Substitutions in a nanobody designed against GrlR

The starting design is a 126-residue nanobody that lies across a sheet of beta strands on its target, the type III secretion negative regulator GrlR from Alphaproteobacteria. All structures and outcomes described here come from a structural model, so they are plausible predictions that no experiment has checked.

Target sequence: MTIRNGLYHITVEMLDGVKGGNQGVMVVRDGTLRGGDSFFYAYGTYTCANGKWKGEVTNQEHSPTFGARPIWERKVVTIGFTGTYTDEGAETDGISLAGKQSIRFKSKLRLLVPD

Starting nanobody sequence: EVQLVESGGGLVQPGGSLRLSCAASGRTSDIFIMAWFRQAPGQEREFVAGIFLLQKKILYADSVRGRFTNSRDNSKNTLYLQMNSLRAEDTAVYYCAAIAFDDDDYGGKSVIRFYWGQGTLVTVSS

Computed backbone of the complex, before any changes:
């Protein structure tokens, strides 16, 4: 079983010591990821098997954040992730190299519109 | 288990160059990131350069951009760091790191694990 192709809602928690996270949408299709939110667009790739998936996604600023959060000062952030999926959604744990230390990310995806 | 073997450190004059290498072996299929970090005495360990293996994206810390260059052997298991125009503030122990998701040991949950080399000392001194 592979992750279902479709449009997902995504919430992202950044474990950088700043309260709050991001919400957006993500198209998951045939090993590719495309998505975004109010400030960033995202693109990447993944592999999956047996309810587990892993991949890499790059987030780039499309609208000014003015550095309102320390990690956003970088404007481009690449995240490696692993996680699990079901017929209804997915979860990830991720990590990016930013500044002096790595930053951990957690996300949840909920299928909105299947292909 | 991932083993990292690095080499190439030494003493060099300001403005000089060094080339570090890092060879990865063992259970390398779970590695997502290979990177260089450095730590000067009394300082926090800091990111220098890295590569995300699926997208093959190479990243540099701002302090080294334009002076340091990653390159790869055709083997794909060896990463080189060419360090040019070295400065006194580049003096540090340089560590190779591999970042992997170690899964299937605990009910399918993944754990992020760092593997580190022993470090190689780079001293830039006039």
């Amino acid at each position: 079983m592979t992750i279902r192709n479709g449009l997902y809602h995504i919430t992202v928690e950044m474990l950088d010591g700043v309260k709050g996270g991001n919400q957006g949408v993500m198209v998951v299709r045939d090993g590719t990821l495309r998505g975004g939110d109010s400030f960033f667009y995202a693109y990447g790739t993944y592999t999956c098997a047996n309810g587990k998936w892993k991949g890499e996604v790059t987030n780039q600023e499309h609208s000014p954040t003015f550095g309102a959060r320390p990690i956003w000062e970088r404007k481009v952030v690449t995240i490696g992730f692993t996680g699990t999926y079901t017929d209804e959604g997915a979860e990830t744990d991720g990590i990016s190299l930013a500044g002096k230390q790595s930053i951990r990310f957690k996300s949840k995806l909920r299928l909105l519109v299947p292909d | 288990e991932v083993q990292l073997v690095e080499s190439g450190g030494g003493l060099v004059q300001p403005g000089g160059s060094l080339r570090l290498s890092c060879a990865a072996s063992g259970r390398t299929s779970d590695i997502f990131i290979m990177a260089w970090f450095r730590q000067a005495p009394g300082q926090e360990r800091e990111f220098v350069a890295g590569i995300f293996l699926l997208q093959k994206k190479i990243l540099y810390a701002d302090s080294v951009r334009g002076r340091f260059t990653n390159s790869r052997d055709n083997s794909k298991n060896t990463l080189y760091l060419q360090m040019n125009s070295l400065r006194a503030e580049d003096t540090a122990v340089y560590y190779c790191a591999a970042i992997a998701f170690d899964d299937d040991d605990y009910g399918g949950k993944s754990v992020i694990r760092f593997y580190w080399g022993q470090g190689t000392l780079v001293t830039v001194s006039s």

Residues are numbered sequentially along each chain, not by an antibody scheme. The binder's CDR2 gathers around target E56: L53, L54 and Q55 hydrogen bond to it through their backbones, while binder F52 rests against it and against target T78 and I79. In CDR3, binder I99, I112 and F114 surround target I95, and binder F101 and S110 lie over target T82. Binder I33 in CDR1 and F47 in the framework both meet target L97. Each variant is made from, and compared with, the best design so far, called the template.

The first variant is Q55P, in CDR2. The glutamine lies against target E56, shares side-chain and backbone hydrogen bonds with it, and also bonds to target T58. The variant ranks worse, and the model cannot place it with confidence. Proline has neither a backbone NH nor a polar side chain, so it probably removes a bond that holds the loop to target E56, and it may distort the loop as well.

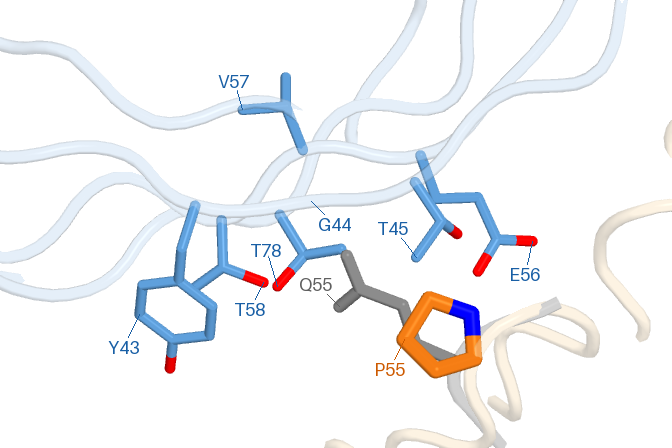
Q55P laid onto the template's pose near target E56 and T58, with the old side chain in gray, the new one in orange and target residues in blue. Only one of the repeated predictions is pictured each time, with dashes for its possible hydrogen bonds; the discussion ignores those that don't recur across predictions.

F32Y adds a hydroxyl to a CDR1 ring that only grazes target E56. Predicted binding is probably weaker, and the template stays as it is. No reliable pose emerges, so there are no new contacts to explain the result.

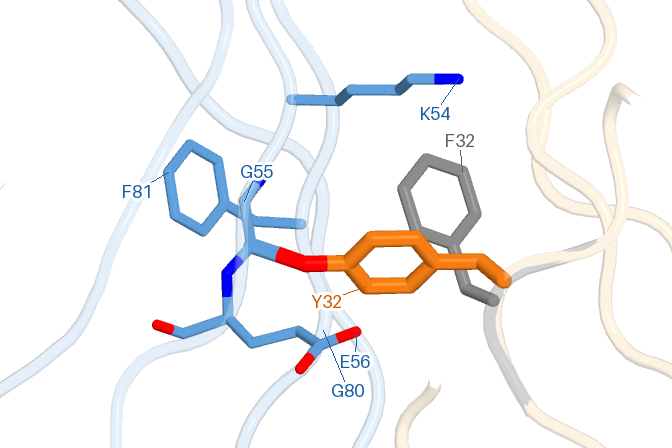
F32Y beside target K54, E56 and G80.

F101E puts an acid in place of the CDR3 ring that rests on target F81 and T82. The variant ranks about the same and is not kept. The glutamate stays against target T82 and hydrogen bonds to it. Elsewhere, binder E46 meets target K100, binder K57 meets target T78, and the backbone of binder I112 bonds to target D93, while binder Q55 loses its bond to target T58. These gains may roughly repay the loss of the ring.

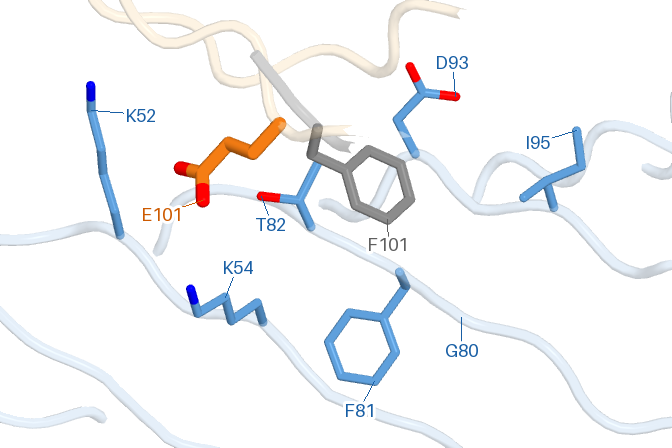
F101E among target K52, K54, F81 and T82.

S110P changes a CDR3 serine that sits against target T82. Predicted affinity rises, and this variant becomes the template. The proline keeps that contact and extends it to target K52 and G83. Its ring offers a compact nonpolar surface that can lie close to a glycine in a strand, and it restricts the binder's backbone, so better packing and a steadier loop are both plausible reasons.

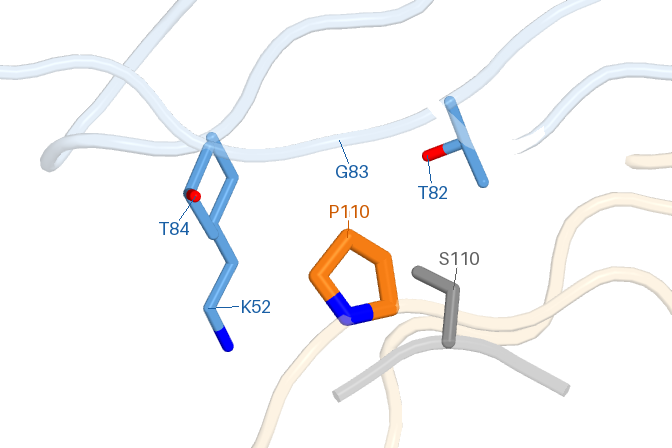
S110P with target K52, T82, G83 and T84.

I33G removes the CDR1 side chain that leans on target L97. By the model, this variant is far less likely to bind, and it is dropped. Its position on the target is uncertain. Glycine presumably leaves a gap beside the target leucine and makes CDR1 more flexible, and either effect could be costly.

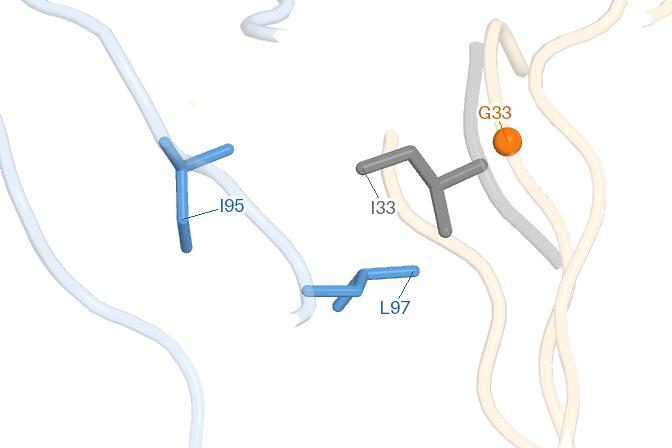
I33G next to target I95 and L97.

Q55M replaces the glutamine that bonds to target E56 and T58 with a nonpolar side chain of similar length. Predicted binding is essentially unchanged, and the template keeps its glutamine. Methionine gives up the side-chain hydrogen bonds but retains the backbone bond to target E56 and lies against both that residue and target Y43. The backbone of binder D103 also gains a bond to target K52. Set beside Q55P, this suggests that the backbone at binder position 55 matters more than the side-chain amide.

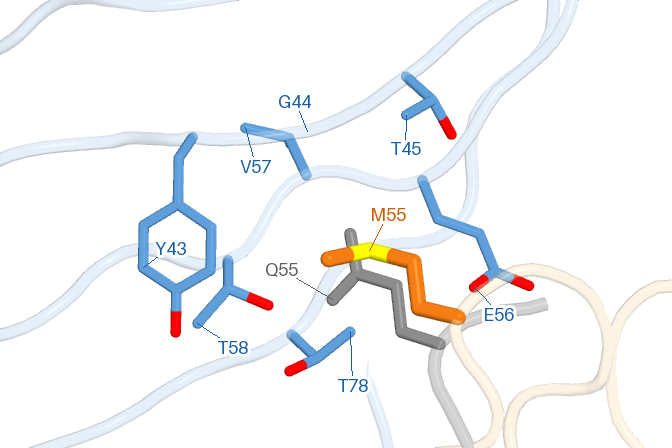
Q55M with target Y43, E56 and T58.

F32Y is now made on the template carrying S110P, where the phenylalanine rests against target G80 and I95. The variant ranks far worse, and the model finds no dependable placement for it. With the ring lying on a nonpolar patch, the added hydroxyl may have too little room or no hydrogen-bonding partner, though there is no trustworthy pose to confirm this.

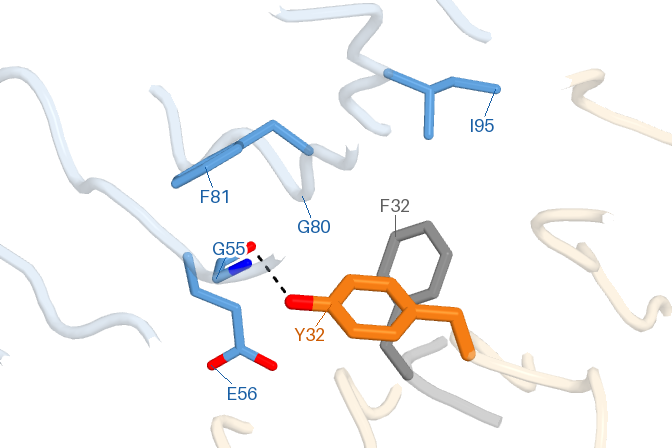
F32Y near target E56, G80 and I95.

F32D exchanges the same ring, with its contacts to target G80 and I95, for a short acidic side chain. The variant is predicted to bind more tightly, so F32D joins S110P in the template. The aspartate forms a salt bridge with target K54. Binder F52 now reaches target G80, binder P110 reaches target T84, and binder I112 reaches target D93. In exchange, binder F47 loses its backbone bond and packing with target K100, and binder K109 loses a salt bridge with target E91. An acid near the target lysine is a likely benefit, but the shifts across the interface may contribute too.

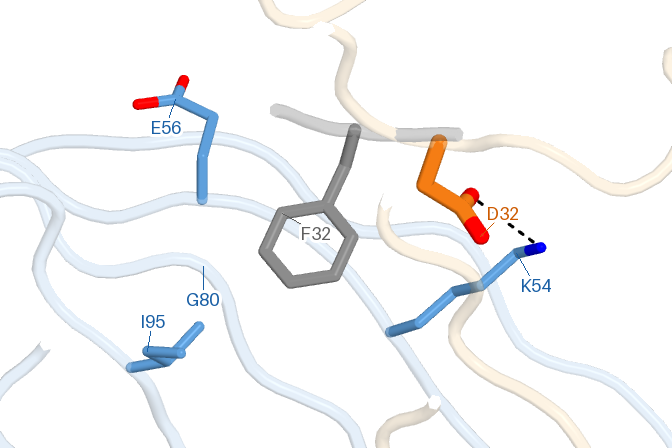
F32D with target K54, E56, G80 and I95.

F101W enlarges the CDR3 ring, which in this template touches target K54, G80, F81 and T82. Predicted affinity falls sharply, and the phenylalanine stays. Tryptophan still covers target G80, F81 and T82 but no longer meets target K54. Binder P110 also comes away from target K52, which binder D103 now touches. The larger ring probably fits poorly and displaces the neighboring part of CDR3, although the visible changes are modest for so large a loss.

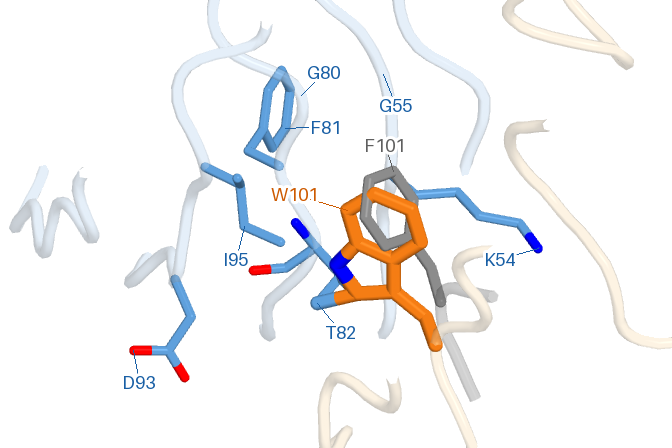
F101W beside target K54, G80, F81 and T82.

L59S shortens a CDR2 leucine that contacts target T78. The variant ranks better and becomes the template, now F32D/L59S/S110P. The serine hydrogen bonds to the backbone of target L97, and binder F47 recovers its backbone-to-backbone bond with target K100. A smaller residue may let this side of the nanobody settle against the target, with the serine's own bond as a possible further help.

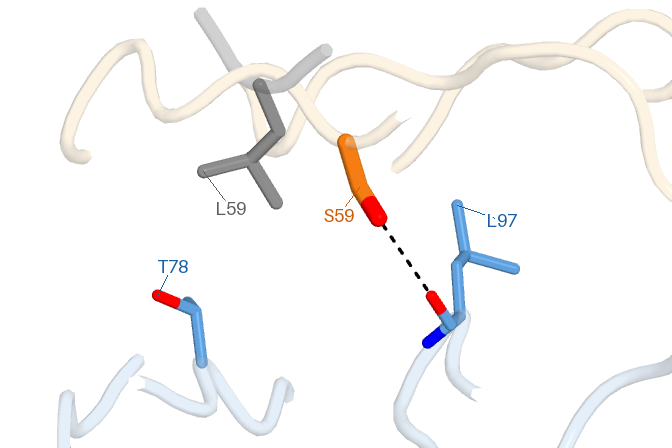
L59S with target T78 and L97.

D30L/Q55R alters CDR1 and CDR2 together. In the template, binder D30 holds the salt bridge with target K54, and binder Q55 bonds to target E56 and T58. Predicted binding is weaker, and neither substitution is kept. The leucine makes no lasting contact with the target, whereas the arginine preserves the glutamine's contacts and adds target Y43. Binder D32 leaves target E56 to take over the bridge with target K54, and binder I33 loses touch with target L97. Removing an acid from CDR1 and shifting that loop could explain the loss, but the effects of the two substitutions cannot be separated.

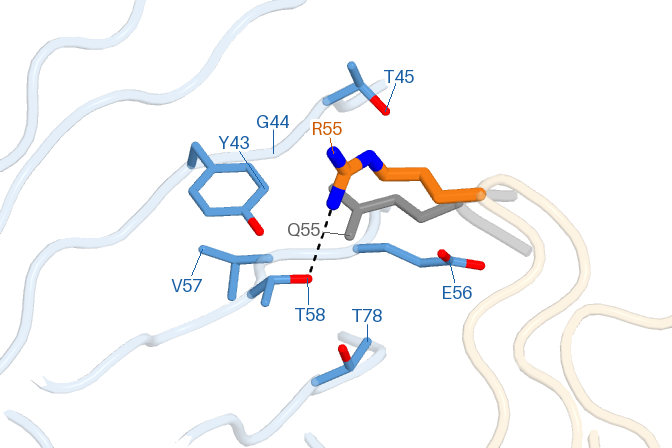
Q55R, from the D30L/Q55R variant, near target Y43, E56 and T58.

L54M changes a CDR2 leucine that lies on target G55 and E56 and bonds to the latter through its backbone. The ranking hardly moves, so the template is unchanged. Methionine keeps those contacts and stretches to target T45. Meanwhile the salt bridge with target K54 passes from binder D30 to D32, which moves away from target E56. The site appears to accept a longer, flexible side chain without gaining much from it alone.

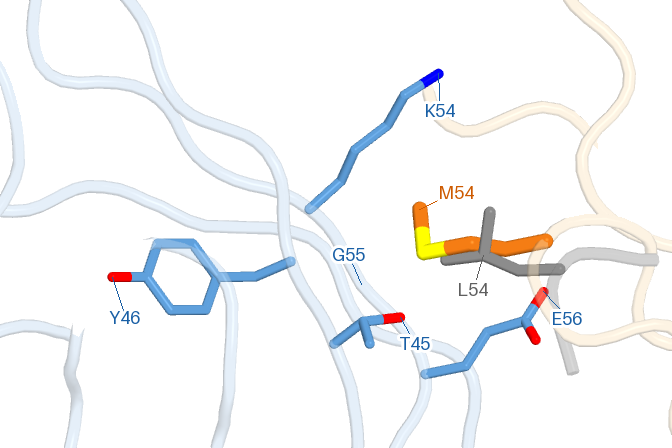
L54M among target T45, Y46, G55 and E56.

F101M puts a flexible chain in place of the ring that now spans target K54, G80, F81, T82 and I95. The variant is predicted to bind more weakly and is set aside. Methionine retains all of these partners except target K54 and adds a backbone hydrogen bond to target T82. Binder D32 again leaves target E56 and replaces binder D30 at the target lysine. A flat, rigid ring probably covers this stretch of strand better than methionine, which also lacks the polar group that may have compensated in F101E.

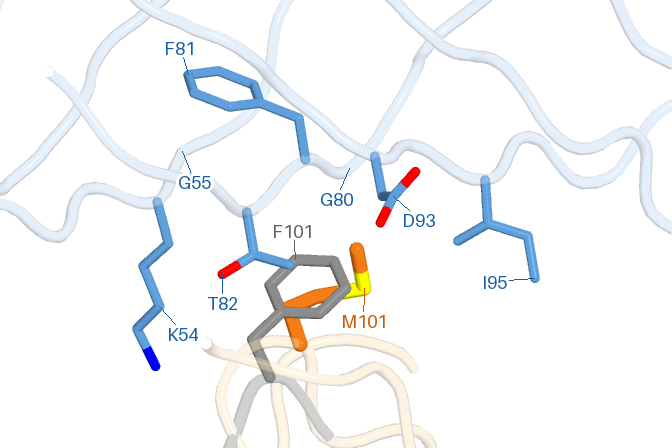
F101M with target K54, G80, F81, T82 and I95.

D32S removes the charge from a CDR1 aspartate that, in this template, sits against the similarly charged target E56. Predicted affinity falls, and the aspartate is retained. Serine only brushes target E56, and the salt bridges from binder D30 to target K54 and from binder D103 to target K52 both disappear. Relieving an apparent repulsion therefore brings no net gain. The aspartate may help by keeping this face of the binder negative opposite the target's lysines, even when it forms no bridge itself.

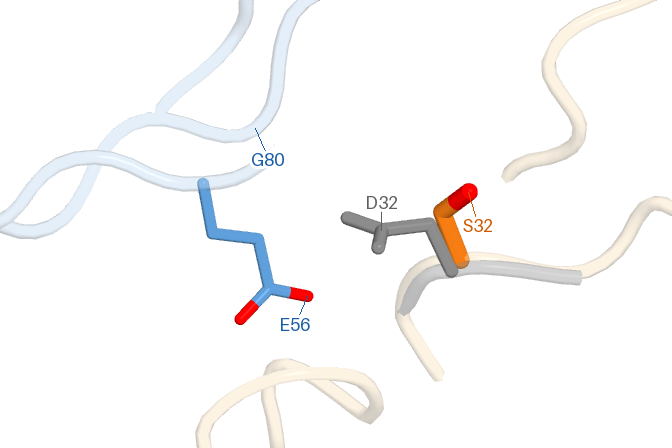
D32S near target E56 and G80.

I99L swaps the CDR3 isoleucine that touches target I95 for its isomer. Predicted binding is far weaker, so the isoleucine stays. The model gives no convincing pose from which to read a cause. Because size and hydrophobicity scarcely change, shape is the likely issue: branching next to the backbone may be needed to fit against the target or to support the base of CDR3.

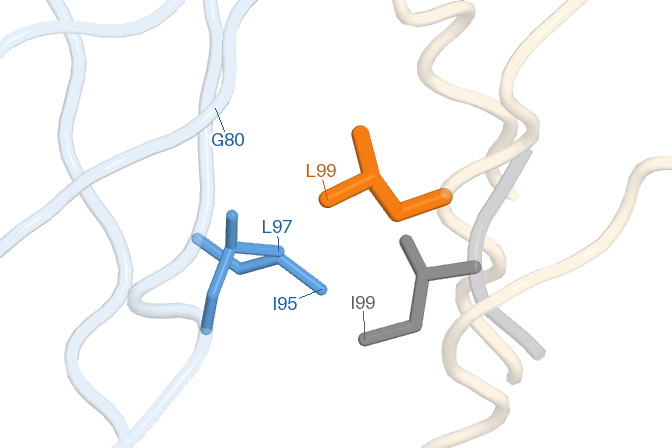
I99L beside target G80, I95 and L97.

F101Y adds a hydroxyl to the ring lying across target K54, G80, F81, T82 and I95. The model makes this variant much less likely to bind, and it is discarded. It cannot be placed reliably on the target. Together with F101W, the result suggests that the site has little room for anything larger than phenylalanine. Polarity alone is a poorer explanation, since glutamate is tolerated here in the starting design.

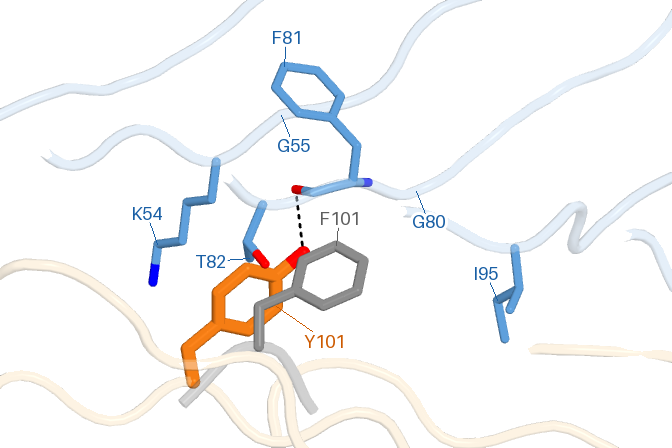
F101Y among target K54, G80, F81, T82 and I95.

G107Y places a large side chain on a CDR3 glycine that has no persistent contact with the target. The variant ranks worse and is not carried forward. The tyrosine finds no steady partner either, while binder D32 trades its packing against target E56 for a salt bridge with target K54. These contacts do not explain the loss. Glycine may allow a bend in the loop that tyrosine disfavors.

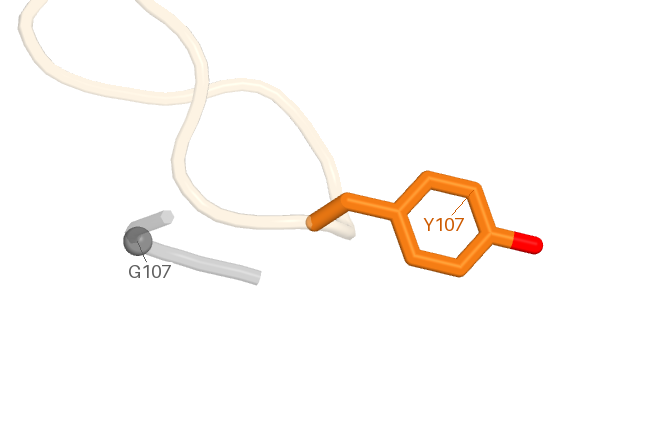
G107Y, with the template laid onto the variant's pose and no target residue near enough to be drawn.

L54M/S59V combines two CDR2 substitutions. The leucine rests on target G55 and E56, and the serine hydrogen bonds to the backbone of target L97. Predicted binding is stronger, and both substitutions enter the template. Methionine keeps the leucine's contacts, including the backbone bond, and reaches target T45 and Y46. Valine loses the serine's hydrogen bond and only skims target L97, so that bond appears dispensable. Since L54M alone makes little difference, the gain probably comes from the valine or from the pair acting together; S59V is not tested alone. Both serine and valine are shorter than the original leucine, which fits a preference for a compact residue at binder position 59.

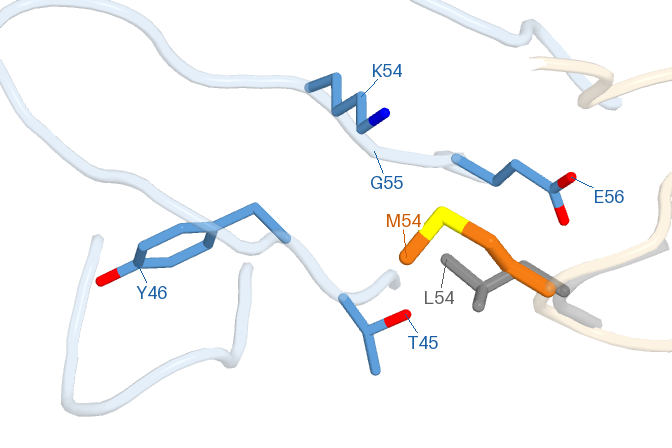
L54M, from the L54M/S59V variant, with target T45, Y46, G55 and E56.

This last template is the best design overall. It differs from the start by F32D/L54M/L59V/S110P, ranks far better than the starting design, and has a confidently predicted interface.

Final nanobody sequence: EVQLVESGGGLVQPGGSLRLSCAASGRTSDIDIMAWFRQAPGQEREFVAGIFLMQKKIVYADSVRGRFTNSRDNSKNTLYLQMNSLRAEDTAVYYCAAIAFDDDDYGGKPVIRFYWGQGTLVTVSS

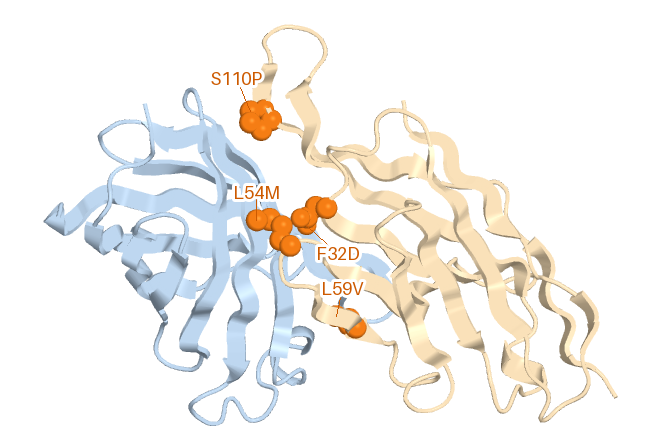
The whole final complex, with the target in pale blue, the binder in pale orange and the side chains that differ from the start as orange spheres.

The predictions favor a binder that covers target I95 and L97 with closely fitted nonpolar side chains. Binder I99, I112 and F114 serve the first, and binder I33, F47 and F52 serve the second. The isoleucines at binder positions 33 and 99 are best left in place, since both I33G and the seemingly mild I99L carry large predicted costs. Over target G80 to T82, phenylalanine at binder position 101 is not bettered: tyrosine and tryptophan rank far worse, methionine ranks worse, and glutamate only draws level in the starting design. Beside it, proline is favored over serine at binder position 110, where it lies on target K52 and T82 to T84.

Around target E56, the model favors intact backbone hydrogen bonds from binder positions 53 to 55. The side chains have some freedom, with leucine or methionine accepted at 54 and glutamine or methionine at 55, but proline at 55 is to be avoided. Binder position 59 does better with something smaller than leucine, and the best-ranked combination is valine there with methionine at 54.

Facing target K52 and K54, the predictions favor acidic residues, supplied by binder D30, D32 and D103. The evidence is most direct at binder position 32, where aspartate outranks phenylalanine and serine despite its closeness to target E56, and where tyrosine fares poorly. Binder G107 is also worth keeping, because a bulky residue there lowers predicted affinity even without a steady contact with the target.